# Reading a Helical Binder Against a HEAT Repeat Surface

A tryptophan stands at one edge of this site, a broad aromatic surface that a binder can cover with greasy side chains or engage through its ring nitrogen. The target is a HEAT repeat domain-containing protein from Methanomicrobiales, possibly one domain of a longer chain. HEAT repeats are pairs of helices stacked side by side.

Target sequence: MAYKWKNRTEVDEAVVVVMNSLDQGPDLSPWLVRTIKAAIADSDPEMGAYFHEEIKKHAPDAVRWFIK

Starting binder, a 94-residue minibinder: PLYFLEKEVKKIIKEILRFGERKEEEIENGELPSTEEKLEKLKKELEEFPEKEEEKENQRIVDFLVRMVMSTLIEKIRERRRRRERGEEEELNQ

Here is the predicted structure of the unmutated complex.
Amino acid sequence: MAYKWKNRTEVDEAVVVVMNSLDQGPDLSPWLVRTIKAAIADSDPEMGAYFHEEIKKHAPDAVRWFIK
Amino acid sequence: PLYFLEKEVKKIIKEILRFGERKEEEIENGELPSTEEKLEKLKKELEEFPEKEEEKENQRIVDFLVRMVMSTLIEKIRERRRRRERGEEEELNQ
């Protein structure tokens, strides 16, 4: 059970964290990846889809960790 | 447009993530008790990190990250409590 996203603003903030984590190096924190994946699984599918679209747009280098 | 944060804010984000990872590992290993006191201590340690960076722009991102970290740690503590109760029952049955 993880942080359940209630609205798109929270998803946007998570995307900013991912973007700025990539900027500091090629590897994302494994903890951050697991935490976000758990949030996607626990959130409404619309939030997960929105997160995936925003990652493709703003942090394409992170796609491999979140989108299969 | 661009939503890249200043370098000092990125460093703070990285340190908060490392803190969360370390505390989750401690919880998994059973080193931290499942108590509200531990949660408050963790919250204070995370809040201390962003010492008066640029307040408006950066503060929302840091606040979100702190909330996400705390929520995740709280769930891990609750999950470990459930396992401990179940494990004690299994041990008594053996």

The tryptophan is target W31. In the starting model, binder L17, E21, V69 and T72 lay against it, and binder E24 added a hydrogen bond to it and a salt bridge to target R34. Elsewhere, the binder's N-terminal loop covered target V16 and N20, K10 paired with target D23, and helix 3 ran past target Y3, E10 and E13.

Every structure and outcome here was computed by a prediction model; none has been tested at the bench. Each mutant was compared with the parent, the best design so far, and replaced it only if predicted to bind better.

## 1. K7->Y + E24->L

The interaction between the target and the K7->Y + E24->L variant was predicted to suffer, and the parent stayed. K7 had no steady contact with the target, whereas E24 held W31 and R34. Leucine can form neither a hydrogen bond nor a salt bridge, which may explain the loss, though the substitutions were not separated. The mutant's placement on the target was also uncertain.

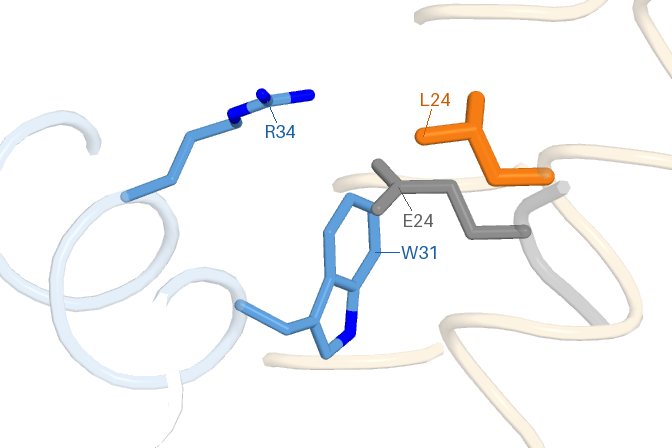
E24->L beside target W31 and R34, with the old side chain in gray, the new one in orange and the target's residues in blue. Here and below, any dashes link polar atoms that lie close in one sampled model; a bond that most other predictions lack is treated as absent in the text.

## 2. F64->I

In the F64->I variant, recognition of the target was predicted to be better, and I64 entered the parent. F64 had lain on target Y3, E10, E13 and A14; I64 kept all but A14. Nearby, binder L65 now reached target V17 and R67 reached target Y3, while L17 lost W31 and E75 lost target M1. Perhaps the less bulky isoleucine let its neighbors settle closer.

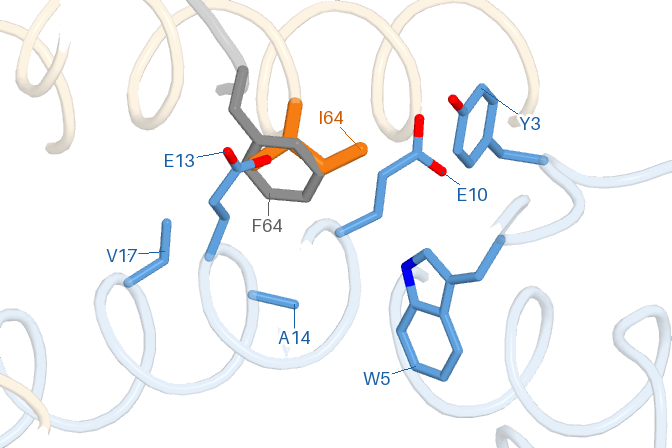
F64->I on helix 3, with target Y3, W5, E10, E13, A14 and V17.

## 3. L5->Y + M68->L

Against the running best, L5->Y + M68->L was predicted to leave a far poorer binder, so neither substitution was kept. L5 had packed on target V16 and N20 and formed a backbone hydrogen bond to N20; Y5 made no steady contact. L68 kept target Y3 but gave up W5 and I36. The larger, more polar tyrosine probably suited the loop's snug position badly, but the share owed to M68->L is unknown.

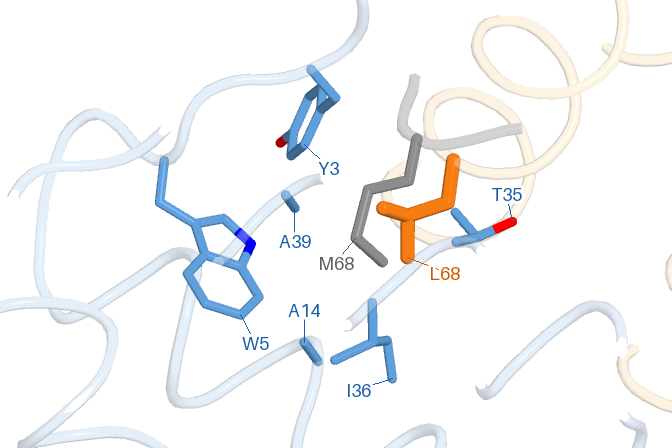
M68->L on helix 3, with target Y3, W5, A14, T35, I36 and A39.

## 4. L17->T + N58->A + I61->V + S71->G

Put simply, L17->T + N58->A + I61->V + S71->G was predicted to make this binder stick to the target more tightly, and all four substitutions joined the parent. V61 kept the packing of I61 on target E13 and V16. T17 and G71 touched the target only lightly, and position 58 made no steady contact before or after. M68 gained target A39, and E75 regained M1. These modest shifts do not show which substitution helped.

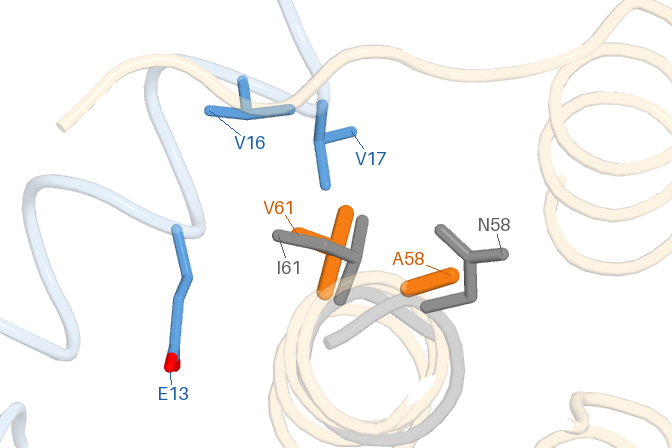
I61->V and N58->A on helix 3, with target E13, V16 and V17.

## 5. Y3->D + G20->W

Consider Y3->D + G20->W, which was predicted to worsen binding greatly; the parent was retained. Binder Y3 had packed on target V16, while G20 only grazed W31. The model could not settle on a pose for the mutant, so its contacts cannot be read. One plausible cause is the charged aspartate, a poor partner for a greasy valine, but the bulky W20 may also have contributed.

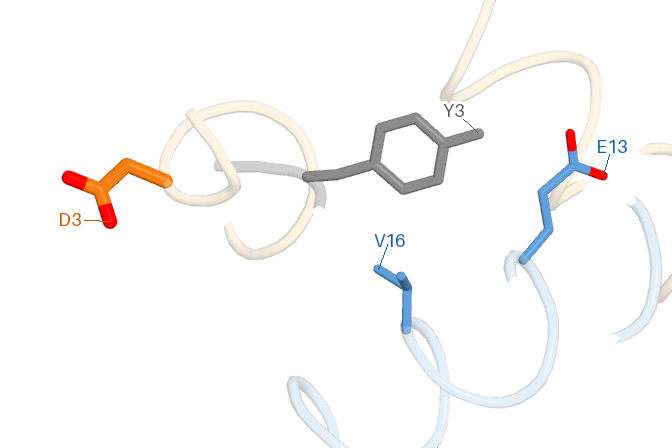
Y3->D laid onto the parent's pose, near target E13 and V16.

## 6. E75->M

The interaction between the target and the E75->M variant was predicted to suffer badly, and E75 remained. Its side chain had hydrogen-bonded to the backbone of target M1 and packed against that residue. Methionine could still offer a greasy surface but could not replace the hydrogen bond, a likely part of the loss. The model gave no dependable placement for the mutant.

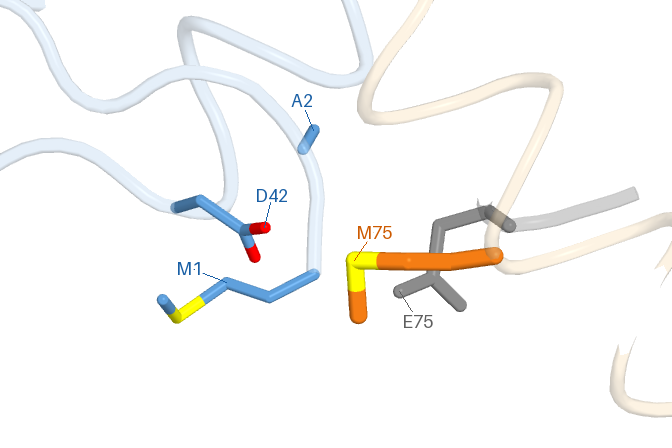
E75->M laid onto the parent's pose, near target M1, A2 and D42.

## 7. L2->M + V69->L + L73->K + R78->Y

In the L2->M + V69->L + L73->K + R78->Y variant, recognition of the target was predicted to be far poorer, and the parent was unchanged. L2 had packed on target H58 and V69 on W31; L73 and R78 had made only glancing contact, with W31 and M1 respectively. With four substitutions and no trustworthy pose, the cause cannot be assigned.

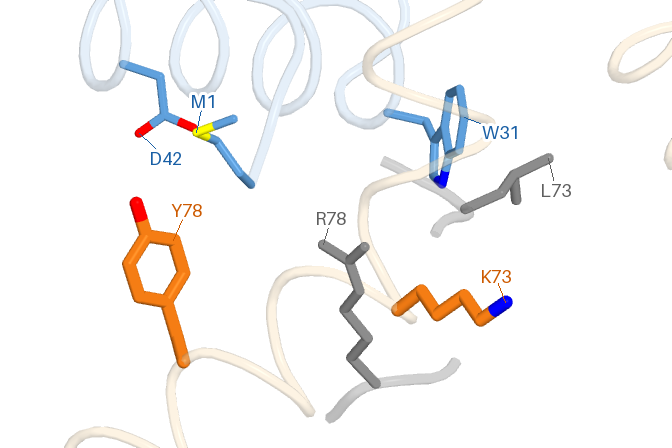
R78->Y and L73->K laid onto the parent's pose, near target M1, W31 and D42.

## 8. V61->L

Against the running best, V61->L was predicted to leave a far poorer binder, and V61 was kept. L61 still packed on target V16 but lost E13, and neighboring L65 lost V17. Valine and the earlier isoleucine both branch right beside the backbone; leucine branches one carbon farther out. That difference in shape, more than greasiness, may be what this position registers.

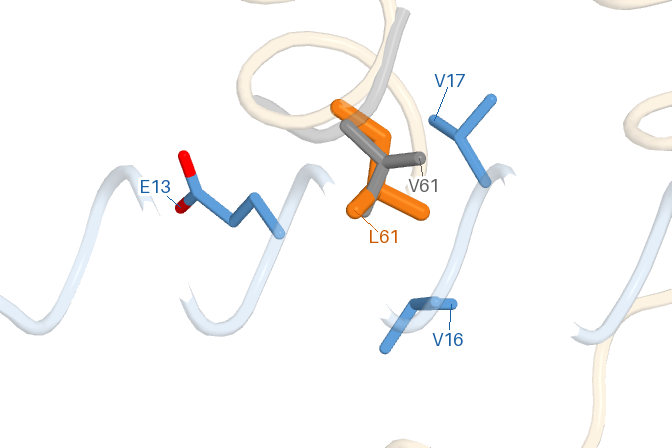
V61->L on helix 3, with target E13, V16 and V17.

## 9. Y3->L + T72->F

Put simply, Y3->L + T72->F was predicted to make this binder stick to the target less tightly, and the parent stood. L3 lost the packing on V16 but gained a backbone hydrogen bond to N20. F72 spread over target W31, R34, T35 and A38, yet lacked the hydroxyl that had hydrogen-bonded to T35. Losing that polar contact may have outweighed the added packing, though L3 clouds the comparison.

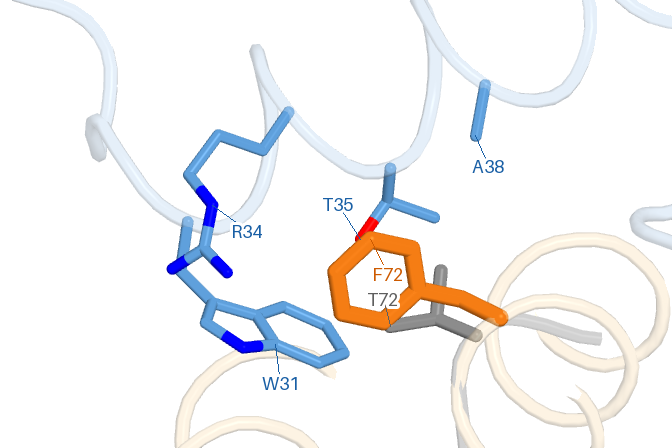
T72->F on helix 3, with target W31, R34, T35 and A38.

## 10. Y3->S + E55->D + I64->F + G71->A

Consider Y3->S + E55->D + I64->F + G71->A, which was predicted to worsen binding greatly; none of it was carried forward. Binder Y3 had packed on V16, and I64 on target Y3, W5, E10 and E13. E55 had no steady contact, and G71 had only a light one. Small, polar S3 would cover less of V16, and F64 restored a side chain already predicted inferior to isoleucine. Without a reliable pose, their shares remain unknown.

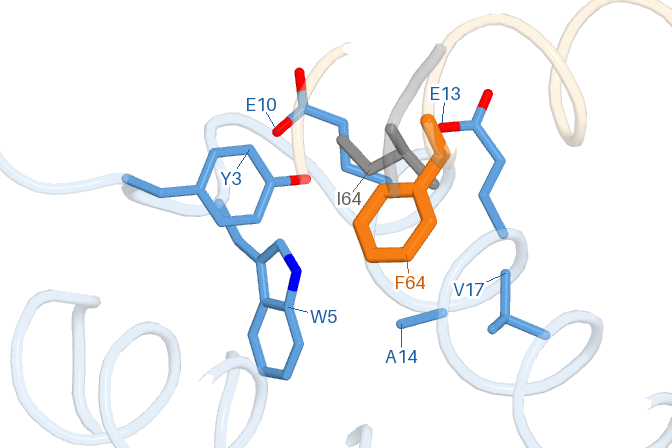
I64->F on helix 3, with target Y3, W5, E10, E13, A14 and V17.

## 11. K14->R + V69->A + T72->I + R78->Y

The interaction between the target and the K14->R + V69->A + T72->I + R78->Y variant was predicted to suffer severely, leaving the parent in place. V69 and T72 had both packed on W31, and T72 had also hydrogen-bonded to T35. Alanine offers less surface and isoleucine no hydroxyl, so a weaker hold here is plausible. K14 and R78 had barely met the target, and the mutant's pose was unresolved.

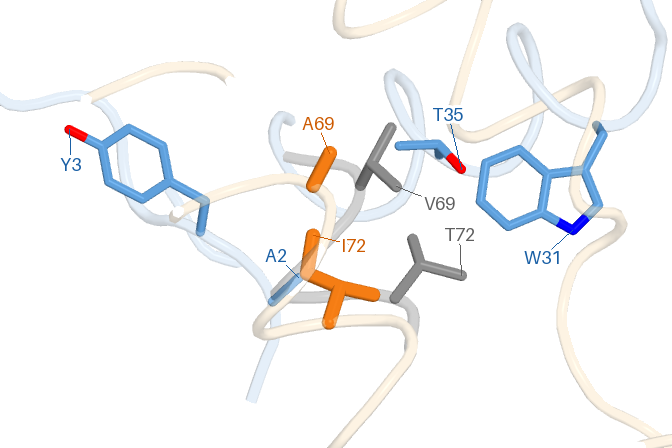
T72->I and V69->A laid onto the parent's pose, near target A2, Y3, W31 and T35.

## 12. K10->V + I13->L + E21->Y + V69->F

In the K10->V + I13->L + E21->Y + V69->F variant, recognition of the target was predicted to be much poorer, and the parent persisted. K10 had packed on N20, D23 and Q24 and formed a salt bridge with D23, which uncharged valine cannot do. E21 and V69 had packed on W31, while I13 had only brushed the target. The lost charge pair is a reasonable suspect, not a proven one, since no firm pose emerged.

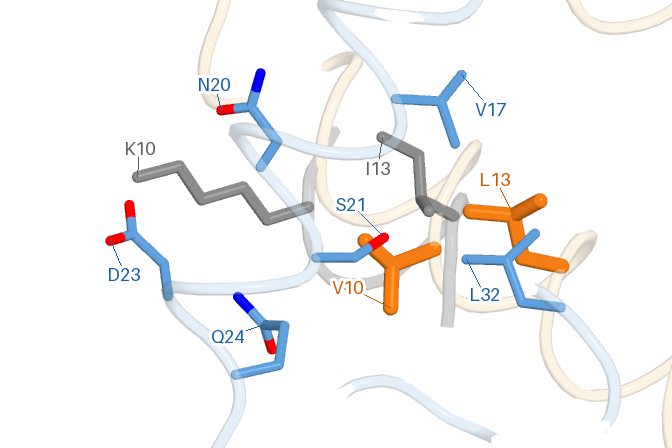
K10->V and I13->L laid onto the parent's pose, near target V17, N20, S21, D23, Q24 and L32.

## 13. R67->M

Against the running best, R67->M was predicted to leave a far poorer binder, and R67 stayed. Here the substitution stood alone. R67 had packed on target Y3, close to acidic E10. Methionine is also long but carries no charge, so the arginine's positive charge probably mattered. The model could not place the mutant with confidence, so no replacement contacts can be described.

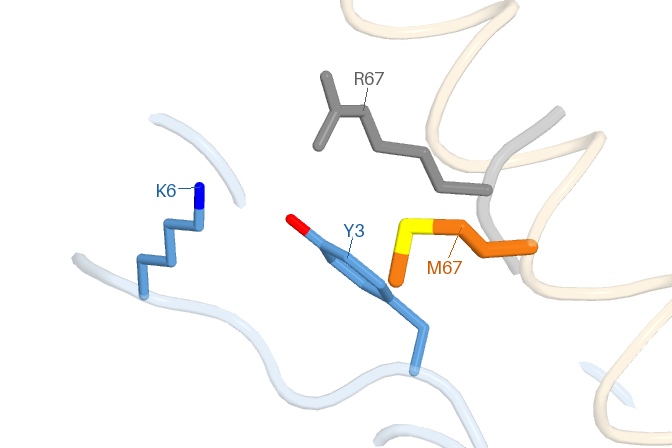
R67->M laid onto the parent's pose, near target Y3 and K6.

## 14. L5->I + R60->Q + E75->A + R78->P

Put simply, L5->I + R60->Q + E75->A + R78->P was predicted to make this binder stick to the target far less tightly, and the parent was kept. L5 had packed on V16 and N20, and E75 had held M1 by packing and a hydrogen bond. Alanine is too short and nonpolar to replace that glutamate. R60 and R78 had touched the target lightly. The pose was unclear, and the blame cannot be divided.

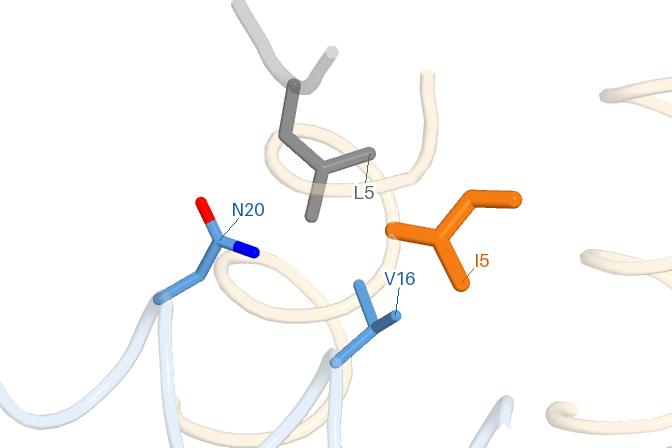
L5->I laid onto the parent's pose, near target V16 and N20.

## 15. P1->S + E8->H

Consider P1->S + E8->H, which was predicted to improve binding; both substitutions entered the parent. S1 only skimmed V16, and position 8 had no steady contact before or after. M68 gained A14, while E75 now sat near the like-charged target D42. These contacts do not account for the gain.

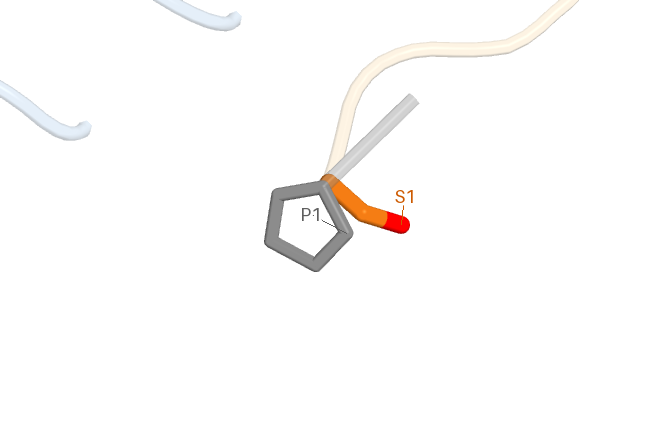
P1->S in the N-terminal loop, where no target residue lies close enough to be drawn.

## 16. E75->M

The interaction between the target and the E75->M variant was predicted to suffer greatly, this time in the new parent, which therefore remained. M75 packed on target M1 and A2 and removed the like charge near D42. Elsewhere, L2 lost V15, F4 lost M19 and T17 lost L32. The local contacts do not explain so large a drop; the loosened loop may be part of it.

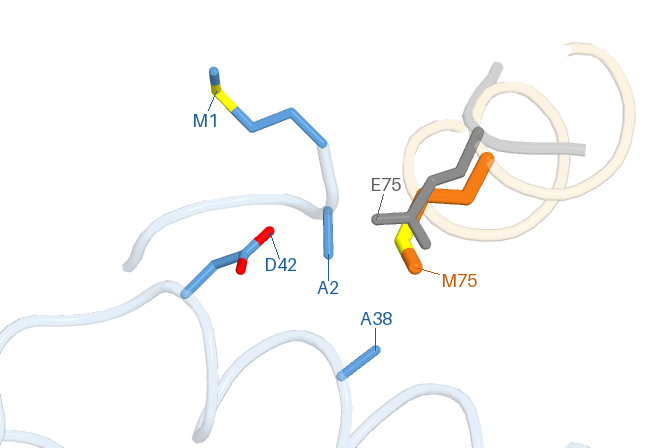
E75->M in the later parent, with target M1, A2, A38 and D42.

## The final design

The best design overall was the parent that came out of mutant 15, carrying P1->S, E8->H, L17->T, N58->A, I61->V, F64->I and S71->G. It was predicted to bind far better than the starting design.

Final binder sequence: SLYFLEKHVKKIIKEITRFGERKEEEIENGELPSTEEKLEKLKKELEEFPEKEEEKEAQRVVDILVRMVMGTLIEKIRERRRRRERGEEEELNQ

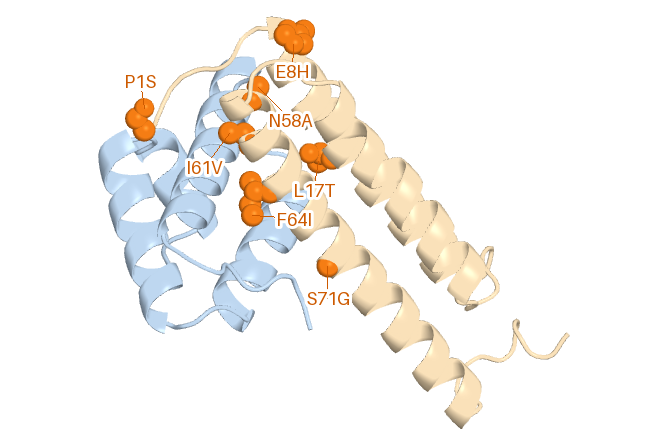
The whole final complex, with the target in pale blue, the binder in pale orange and the side chains that differ from the start as orange spheres.

## What this target wants from a binder

The predictions favor a greasy N-terminal loop, with L2, Y3, F4 and L5 covering target V15, V16, M19 and N20. Changes at binder Y3 and L5 always accompanied predicted losses, but never alone, so their importance is likely rather than isolated.

On helix 3, the clearest preferences come from single substitutions: isoleucine over phenylalanine at 64, valine over leucine at 61, arginine over methionine at 67 beside target Y3 and E10, and glutamate over methionine at 75 near M1.

Around W31, the modelled interface combines V69 packing with T72, which also hydrogen-bonds to T35, and E24, which also pairs with R34. K10 complements D23. Substitutions at these positions came only in groups, so keeping the originals is the cautious choice.

What the predictions advise against is trading a charged or hydrogen-bonding side chain for a merely greasy one, or assuming that more packing surface means tighter binding.